# Nanobody swaps against ribosomal protein bL21m

A tryptophan on a loop marks this site on bL21m, a protein of the large mitochondrial ribosomal subunit. All structures and binding outcomes here were computed, not measured.

Target: MGQYGRLFAVVHFASRQWKVTSEDLILIGNELDLACGERIRLEKVLLVGADNFTLLGKPLLRKDLVRVEATVIEKTESWPRIIMRFRKRRNFKKKRIVTTPQTVLRINSIEIAPCLL

Starting nanobody: DVQLVESGGGLVQPGGSLRLSCAASGRTLSDYIDGWFRQAPGKEREFVVAILDPDRAFDAVSLEGRFTISRDNAKNTVYLQINSLRPEDTAVYYCASLDLPDDYYLVSHSGMDYWGQGTLVTVSS

Structure prediction before any mutation:
Amino acid sequence: MGQYGRLFAVVHFASRQWKVTSEDLILIGNELDLACGERIRLEKVLLVGADNFTLLGKPLLRKDLVRVEATVIEKTESWPRIIMRFRKRRNFKKKRIVTTPQTVLRINSIEIAPCLL
Amino acid sequence: DVQLVESGGGLVQPGGSLRLSCAASGRTLSDYIDGWFRQAPGKEREFVVAILDPDRAFDAVSLEGRFTISRDNAKNTVYLQINSLRPEDTAVYYCASLDLPDDYYLVSHSGMDYWGQGTLVTVSS
Repeated sequence: MGQYGRLFAVVHFASRQWKVTSEDLILIGNELDLACGERIRLEKVLLVGADNFTLLGKPLLRKDLVRVEATVIEKTESWPRIIMRFRKRRNFKKKRIVTTPQTVLRINSIEIAPCLL
Repeated sequence: DVQLVESGGGLVQPGGSLRLSCAASGRTLSDYIDGWFRQAPGKEREFVVAILDPDRAFDAVSLEGRFTISRDNAKNTVYLQINSLRPEDTAVYYCASLDLPDDYYLVSHSGMDYWGQGTLVTVSS
């Protein structure tokens, strides 16, 4: 509900930390072992907050206190990009055209247990 | 440097439509993720819609498809079409861009690299 306004959370996912709120998109430039359309819980939550409070983990919040849910909305490949490499021994640039697999997640919701509030 | 300037805001009646423009300057040939966010009085800035690639756009599900992003690369301009306007759509609307240097991107208030100054949309009778 909207008792506290819009909630945000900092989660640890895919070896990075993300400060997210509902409807944010996370685009990860690798293929995760997740199916498109799959709903997942981001379990490692470092903190959650709103306009007037922040709850900090020690270092993580307990799973029964906060739930961050996301959906894998797309799995695709990136636009082709040219990568320039400088090689010390030969002292010239190399061009390479690359694509990477991409996984896009949407943050569905951030919820806090009612008993804390 | 990249600069974004929004225009097209104003007073509109409920049920109306409005098209916002975001003129970009200082862009390179590299691709950007462009998006629109909004901030109602006393509220946090929230995601509205983003365009990730020429044919990949994602909108906030809560906005029921009433918001459409497009862009004109020849004019270096991003557009937001707002339909079926409601009083709760009253907000300052911001254009934002995200440079694509890495493999990890956050399309969010905290993740965008460049912001416009905003343009006010007021929906009232």

The nanobody's CDR3 paired backbone to backbone with target L25, L27 and G29, while CDR2 reached that tryptophan, W79. Numbering is sequential along each chain, not an antibody scheme. Swapped residues are the nanobody's, and their partners the target's. Each mutant was built on and compared with the parent, the best design up to then.

## 1. P54I

P54 in CDR2 rested against target W79. With isoleucine there, predicted binding was weaker, and no reliable pose emerged. Proline's rigid ring may have helped shape the loop.

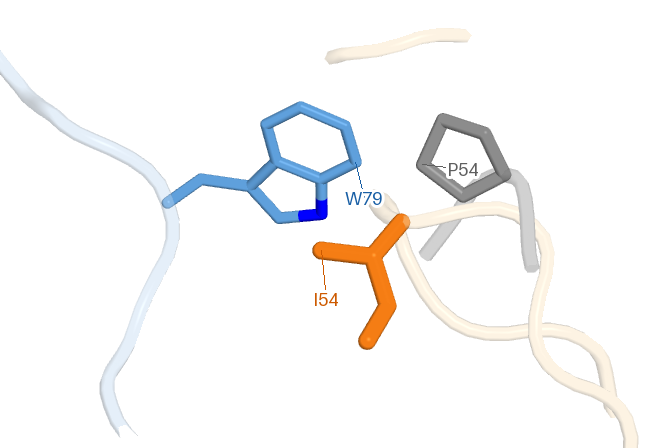
P54I overlaid on the parent's pose near W79, with the old side chain gray, the new one orange and target residues blue. In every panel, a dashed line is a polar contact in that particular model; the text counts only contacts that most of the models share.

## 2. D53S/Y104K/S108G

D53 in CDR2 touched and hydrogen-bonded to target W79. In CDR3, Y104 lay against R16, W18 and I28 and hydrogen-bonded to N30, while S108 contacted D24.

The mutant was predicted to bind much more tightly and became the parent. K104 kept the tyrosine's packing partners and formed hydrogen bonds with R16 and the A14 backbone. S53 still touched W79, G108 only grazed D24, and nanobody V107 gained contact with L27. Lysine may suit this spot by pairing a greasy stem with a polar tip, but the swaps share the credit.

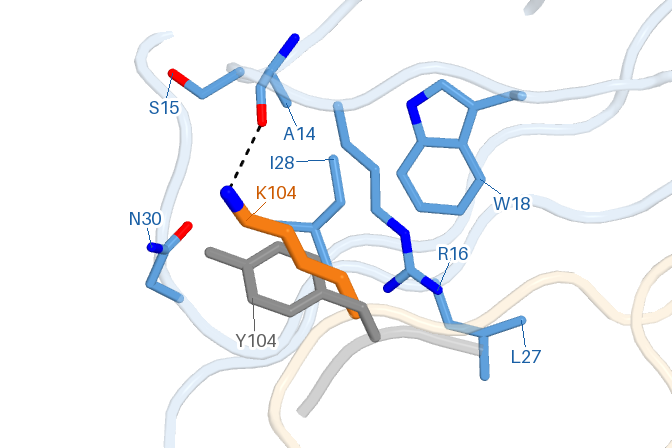
Y104K among target A14, R16, W18, I28 and N30.

## 3. S53Y/D102W/D103I

S53 touched target W79. In CDR3, D102 formed a salt bridge with R16, and D103 paired with the G29 backbone. The modelled interaction got much weaker, leaving no trustworthy pose. Added bulk or the loss of two negative charges could be responsible.

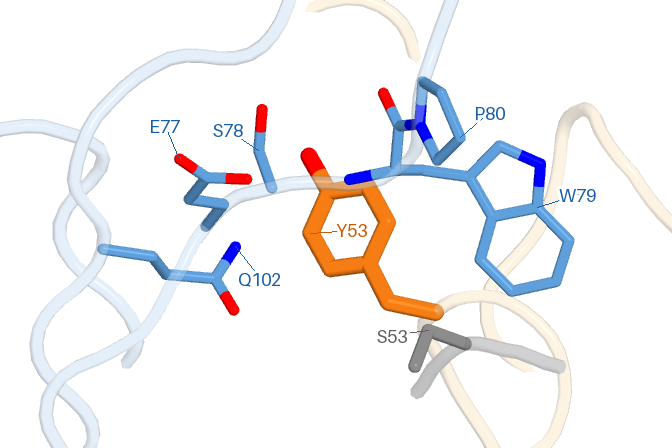
S53Y overlaid on the parent's pose near target S78, W79 and P80.

## 4. L106I

L106 in CDR3 sat against target W18 and V20. Predicted binding was weaker with its isomer. I106 kept both partners and added D24, so the contacts do not explain the drop, though branching nearer the backbone may fit less well.

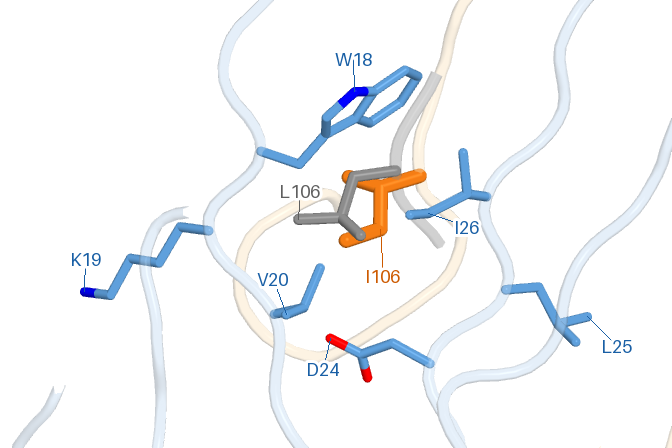
L106I beside target W18, V20 and D24.

## 5. S53I/K104W

S53 contacted target W79, while K104 hydrogen-bonded to A14 and R16 and lay along R16, W18 and I28. This mutant was predicted to bind more weakly.

I53 touched T76 instead, and W104 met only A14 and I28, without hydrogen bonds. Nanobody R56 lost its bond to Q102, and V107 its contact with L27. The larger hydrophobic side chains apparently did not compensate.

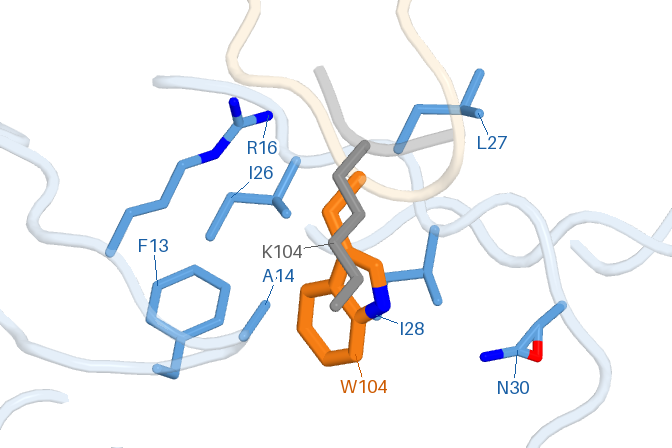
K104W near target A14, R16 and I28.

## 6. Y105I/S110M

In CDR3, Y105 packed against target L27 and paired with its backbone, while S110 touched K19 and hydrogen-bonded to its backbone. Predicted binding became far weaker, and no pose was dependable. Isoleucine's branching may have disturbed the pairing, but neither swap was tested alone.

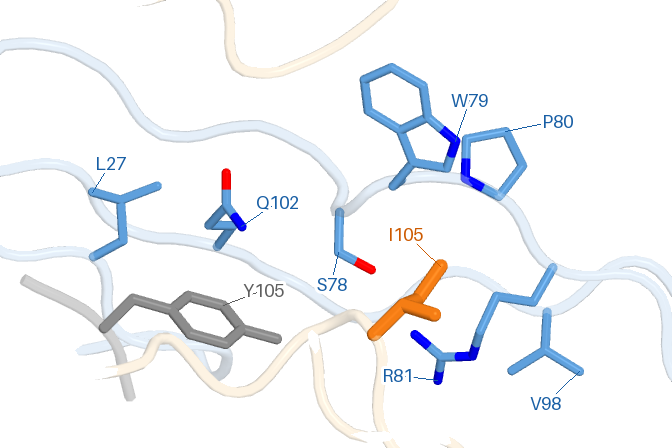
Y105I overlaid on the parent's pose near target L27 and W79.

## 7. F58P/D102Y/Y105H

F58 in CDR2 covered target L25, I73 and E74, D102 bridged to R16, and Y105 lay on L27. The modelled interaction weakened sharply, with no convincing placement. Proline and histidine would both offer less hydrophobic surface to the target's aliphatic side chains.

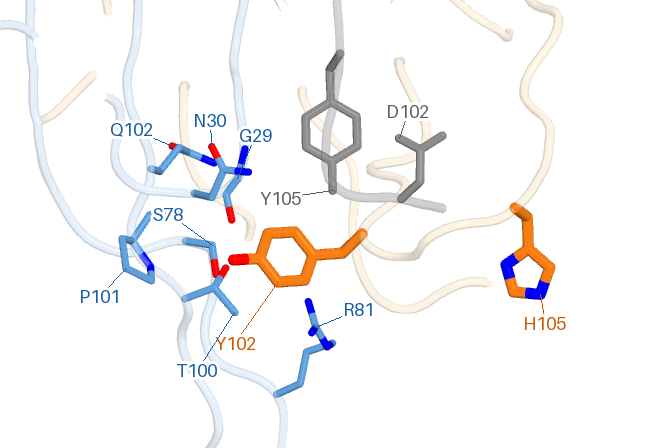
Y105H and D102Y overlaid on the parent's pose near target G29, N30, R81 and Q102.

## 8. L52W/S110Q

L52 in CDR2 leaned on target L27, and S110 bonded to the K19 backbone. The pair of swaps was predicted to bind far more weakly.

W52 reached L25, L27 and V104 and hydrogen-bonded to W79 through backbone, while Q110 touched K19 without a bond. The nanobody's R56 and V107 lost their contacts with Q102 and L27, respectively. Tryptophan may have gained its reach by displacing neighbors.

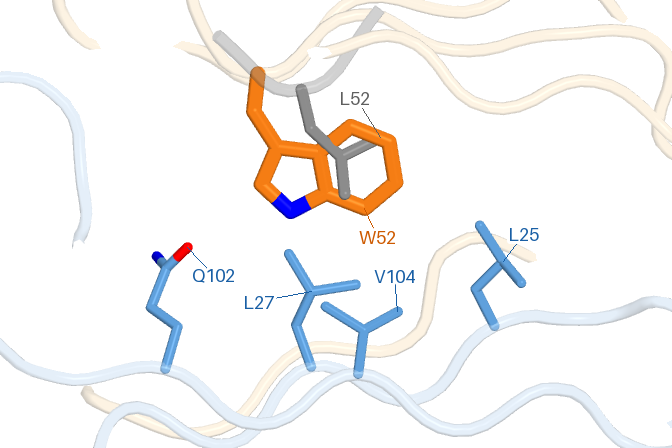
L52W against target L25, L27 and V104.

## 9. V107Y

V107 in CDR3 paired with the target L25 backbone and nestled against L25 and L27. Tyrosine made predicted binding much weaker and left the pose uncertain. Its ring was probably too large for this spot.

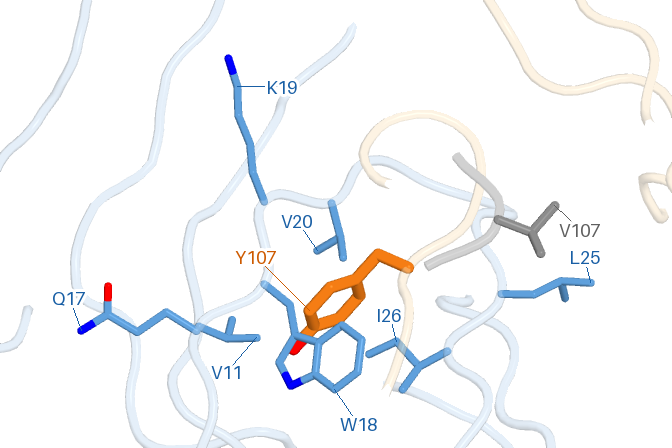
V107Y overlaid on the parent's pose near target W18, V20 and L25.

## 10. D102S/Y105E

D102 held the salt bridge to target R16, and Y105 lay against L27. The modelled interaction was far weaker, and no credible complex formed. Glutamate would put a charge beside a leucine, a plausible cost, although the bridge was removed too.

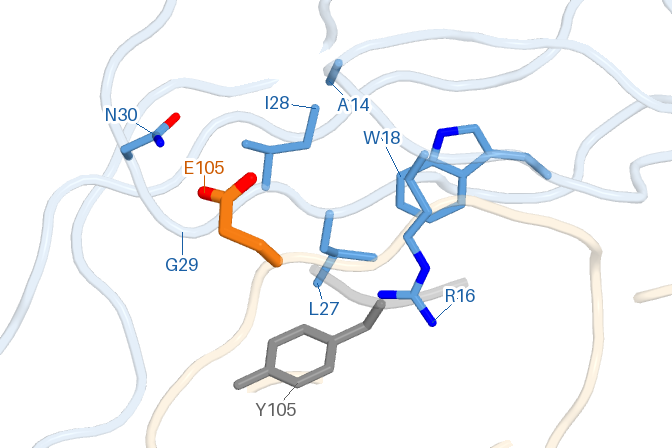
Y105E overlaid on the parent's pose near target R16, W18 and L27.

## 11. V107S

V107 rested on target L25 and L27. With serine, the nanobody was predicted to bind much more weakly and could not be placed reliably. Together with the tyrosine result, this suggests a need for a compact, hydrophobic side chain.

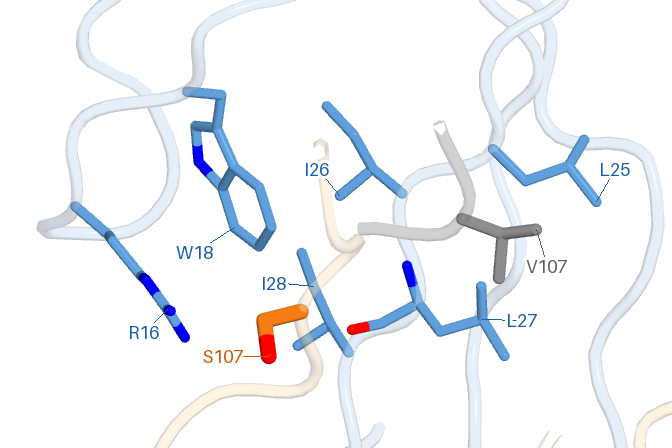
V107S overlaid on the parent's pose near target L25, I26 and L27.

## 12. G108H

G108 in CDR3 only brushed target D24. Predicted binding was much weaker with histidine, and no firm pose resulted. The loop may need a small residue here, for clearance or to turn.

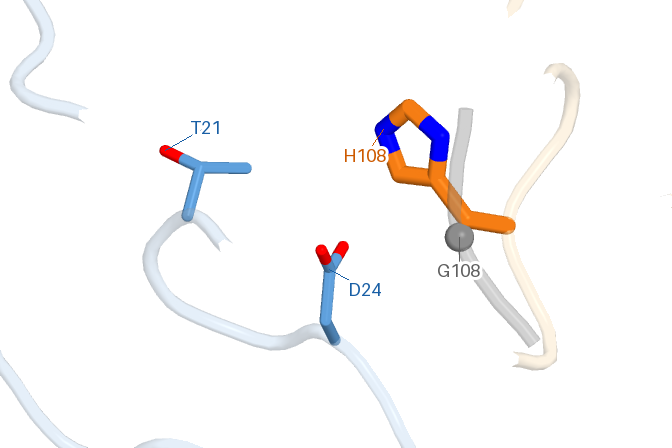
G108H near target T21 and D24.

## 13. R56L/F58M/D102Y

R56 in CDR2 formed a salt bridge with target E74 and a hydrogen bond with Q102. F58 covered L25, I73 and E74, and D102 bridged to R16. Predicted binding was about unchanged, and the parent was kept.

L56 packed against E74, M58 kept the phenylalanine's partners and added V104, and Y102 grazed R81. Nanobody F47, I51 and L52 gained contacts, while K104 and V107 lost some. New packing may have offset the lost salt bridges, so neither appears indispensable.

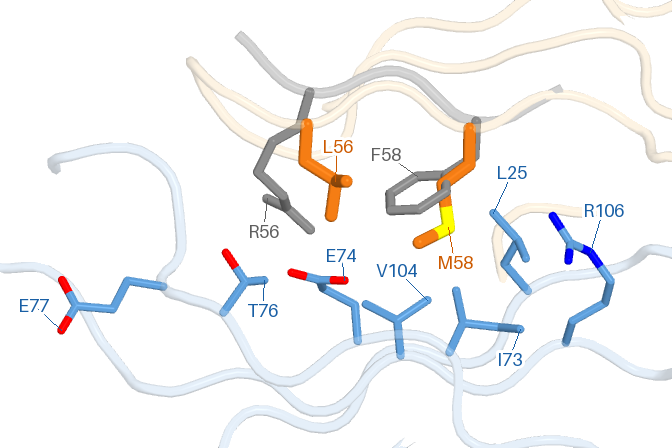
F58M and R56L near target L25, I73, E74 and V104.

## 14. L52N

L52 contacted target L27. Asparagine left the modelled interaction far weaker, without a reliable pose. An amide of similar size probably cannot replace leucine-to-leucine packing.

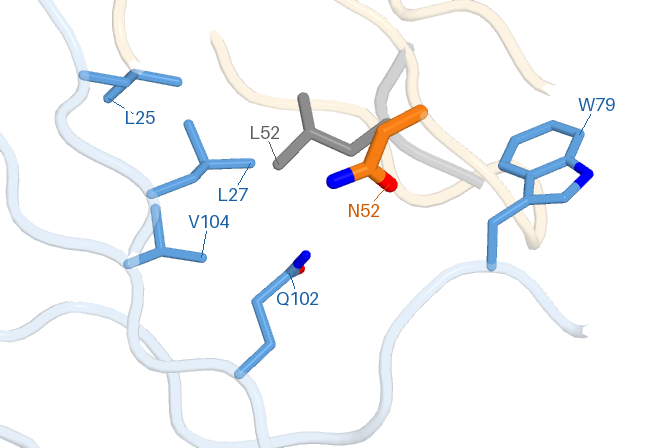
L52N overlaid on the parent's pose near target L25, L27 and W79.

## 15. Y105M

Y105 lay on target L27 and paired with its backbone. The methionine mutant was predicted to bind more tightly and became the parent.

M105 preserved both interactions. In the framework, F47 gained contact with L25, and S62 lost a hydrogen bond to E23. A flexible, unbranched hydrophobic chain may settle against L27 better than tyrosine, or the isoleucine, histidine and glutamate tried in combinations.

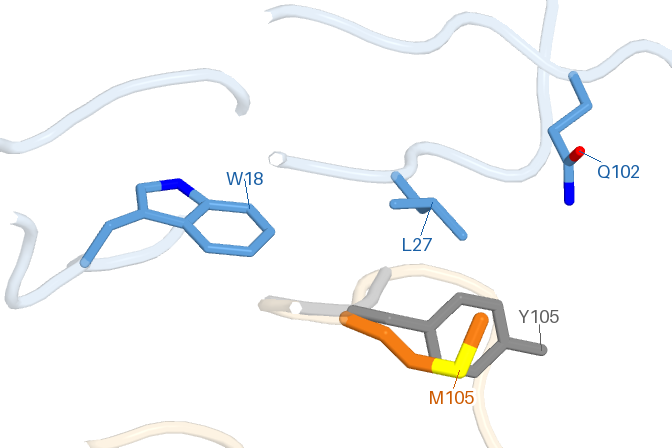
Y105M beside target W18, L27 and Q102.

## 16. H109P/S110W

H109 in CDR3 scarcely reached target D24, and S110 touched K19 and bonded to its backbone. Predicted binding was stronger, and both swaps were kept.

P109 packed against T21. W110 gave up the hydrogen bond but spread across F8, K19, V20 and T21, and nanobody S62 regained its bond to E23. The broad indole probably covered more surface, perhaps with proline steadying the loop, though their effects were not separated.

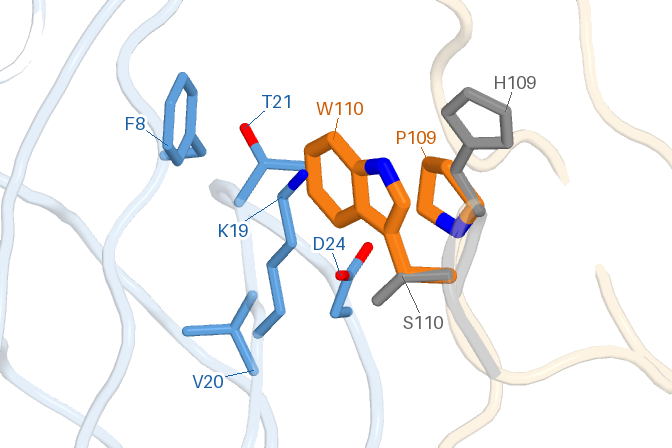
S110W and H109P against target F8, K19, V20 and T21.

## The resulting design

Mutant 16 was the best overall, carrying D53S/Y104K/Y105M/S108G/H109P/S110W. It had a confidently modelled interface and was predicted to bind much more tightly than the starting nanobody.

Final sequence: DVQLVESGGGLVQPGGSLRLSCAASGRTLSDYIDGWFRQAPGKEREFVVAILSPDRAFDAVSLEGRFTISRDNAKNTVYLQINSLRPEDTAVYYCASLDLPDDKMLVGPWGMDYWGQGTLVTVSS

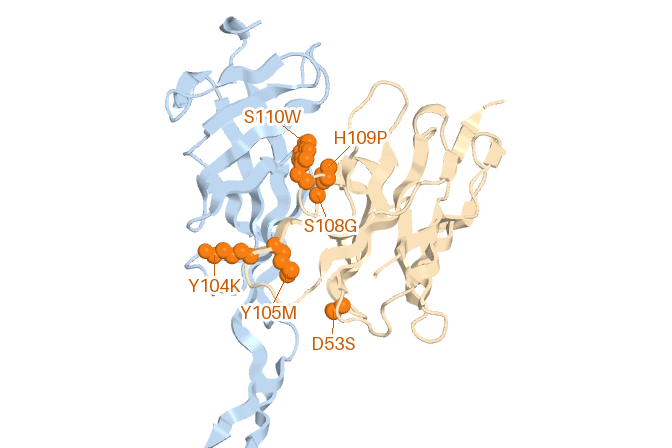
The final complex, with the target pale blue, the nanobody pale orange and side chains that differ from the start as orange spheres.

## What the target wants

The predictions favor a CDR3 whose positions 103, 105 and 107 pair with the backbone of target G29, L27 and L25. Around that pairing, they favor well-fitted hydrophobic side chains on the nanobody: leucine at 52, methionine at 105 and valine at 107 for the target's L25/L27 patch, and leucine at 106 for its W18 and V20.

They also favor proline at 54 and, as groups, S53/K104/G108 and P109/W110. Within these, K104 bonds to target A14 and R16, and W110 covers target F8 and K19 to T21. Framework contacts with target R6 and E23 were present at both start and finish, but were never varied.

The predictions argue against polar residues at nanobody 52 or 107, bulk at 107 or 108, and isoleucine at 54 or 106. Extra contacts alone did not ensure stronger predicted binding.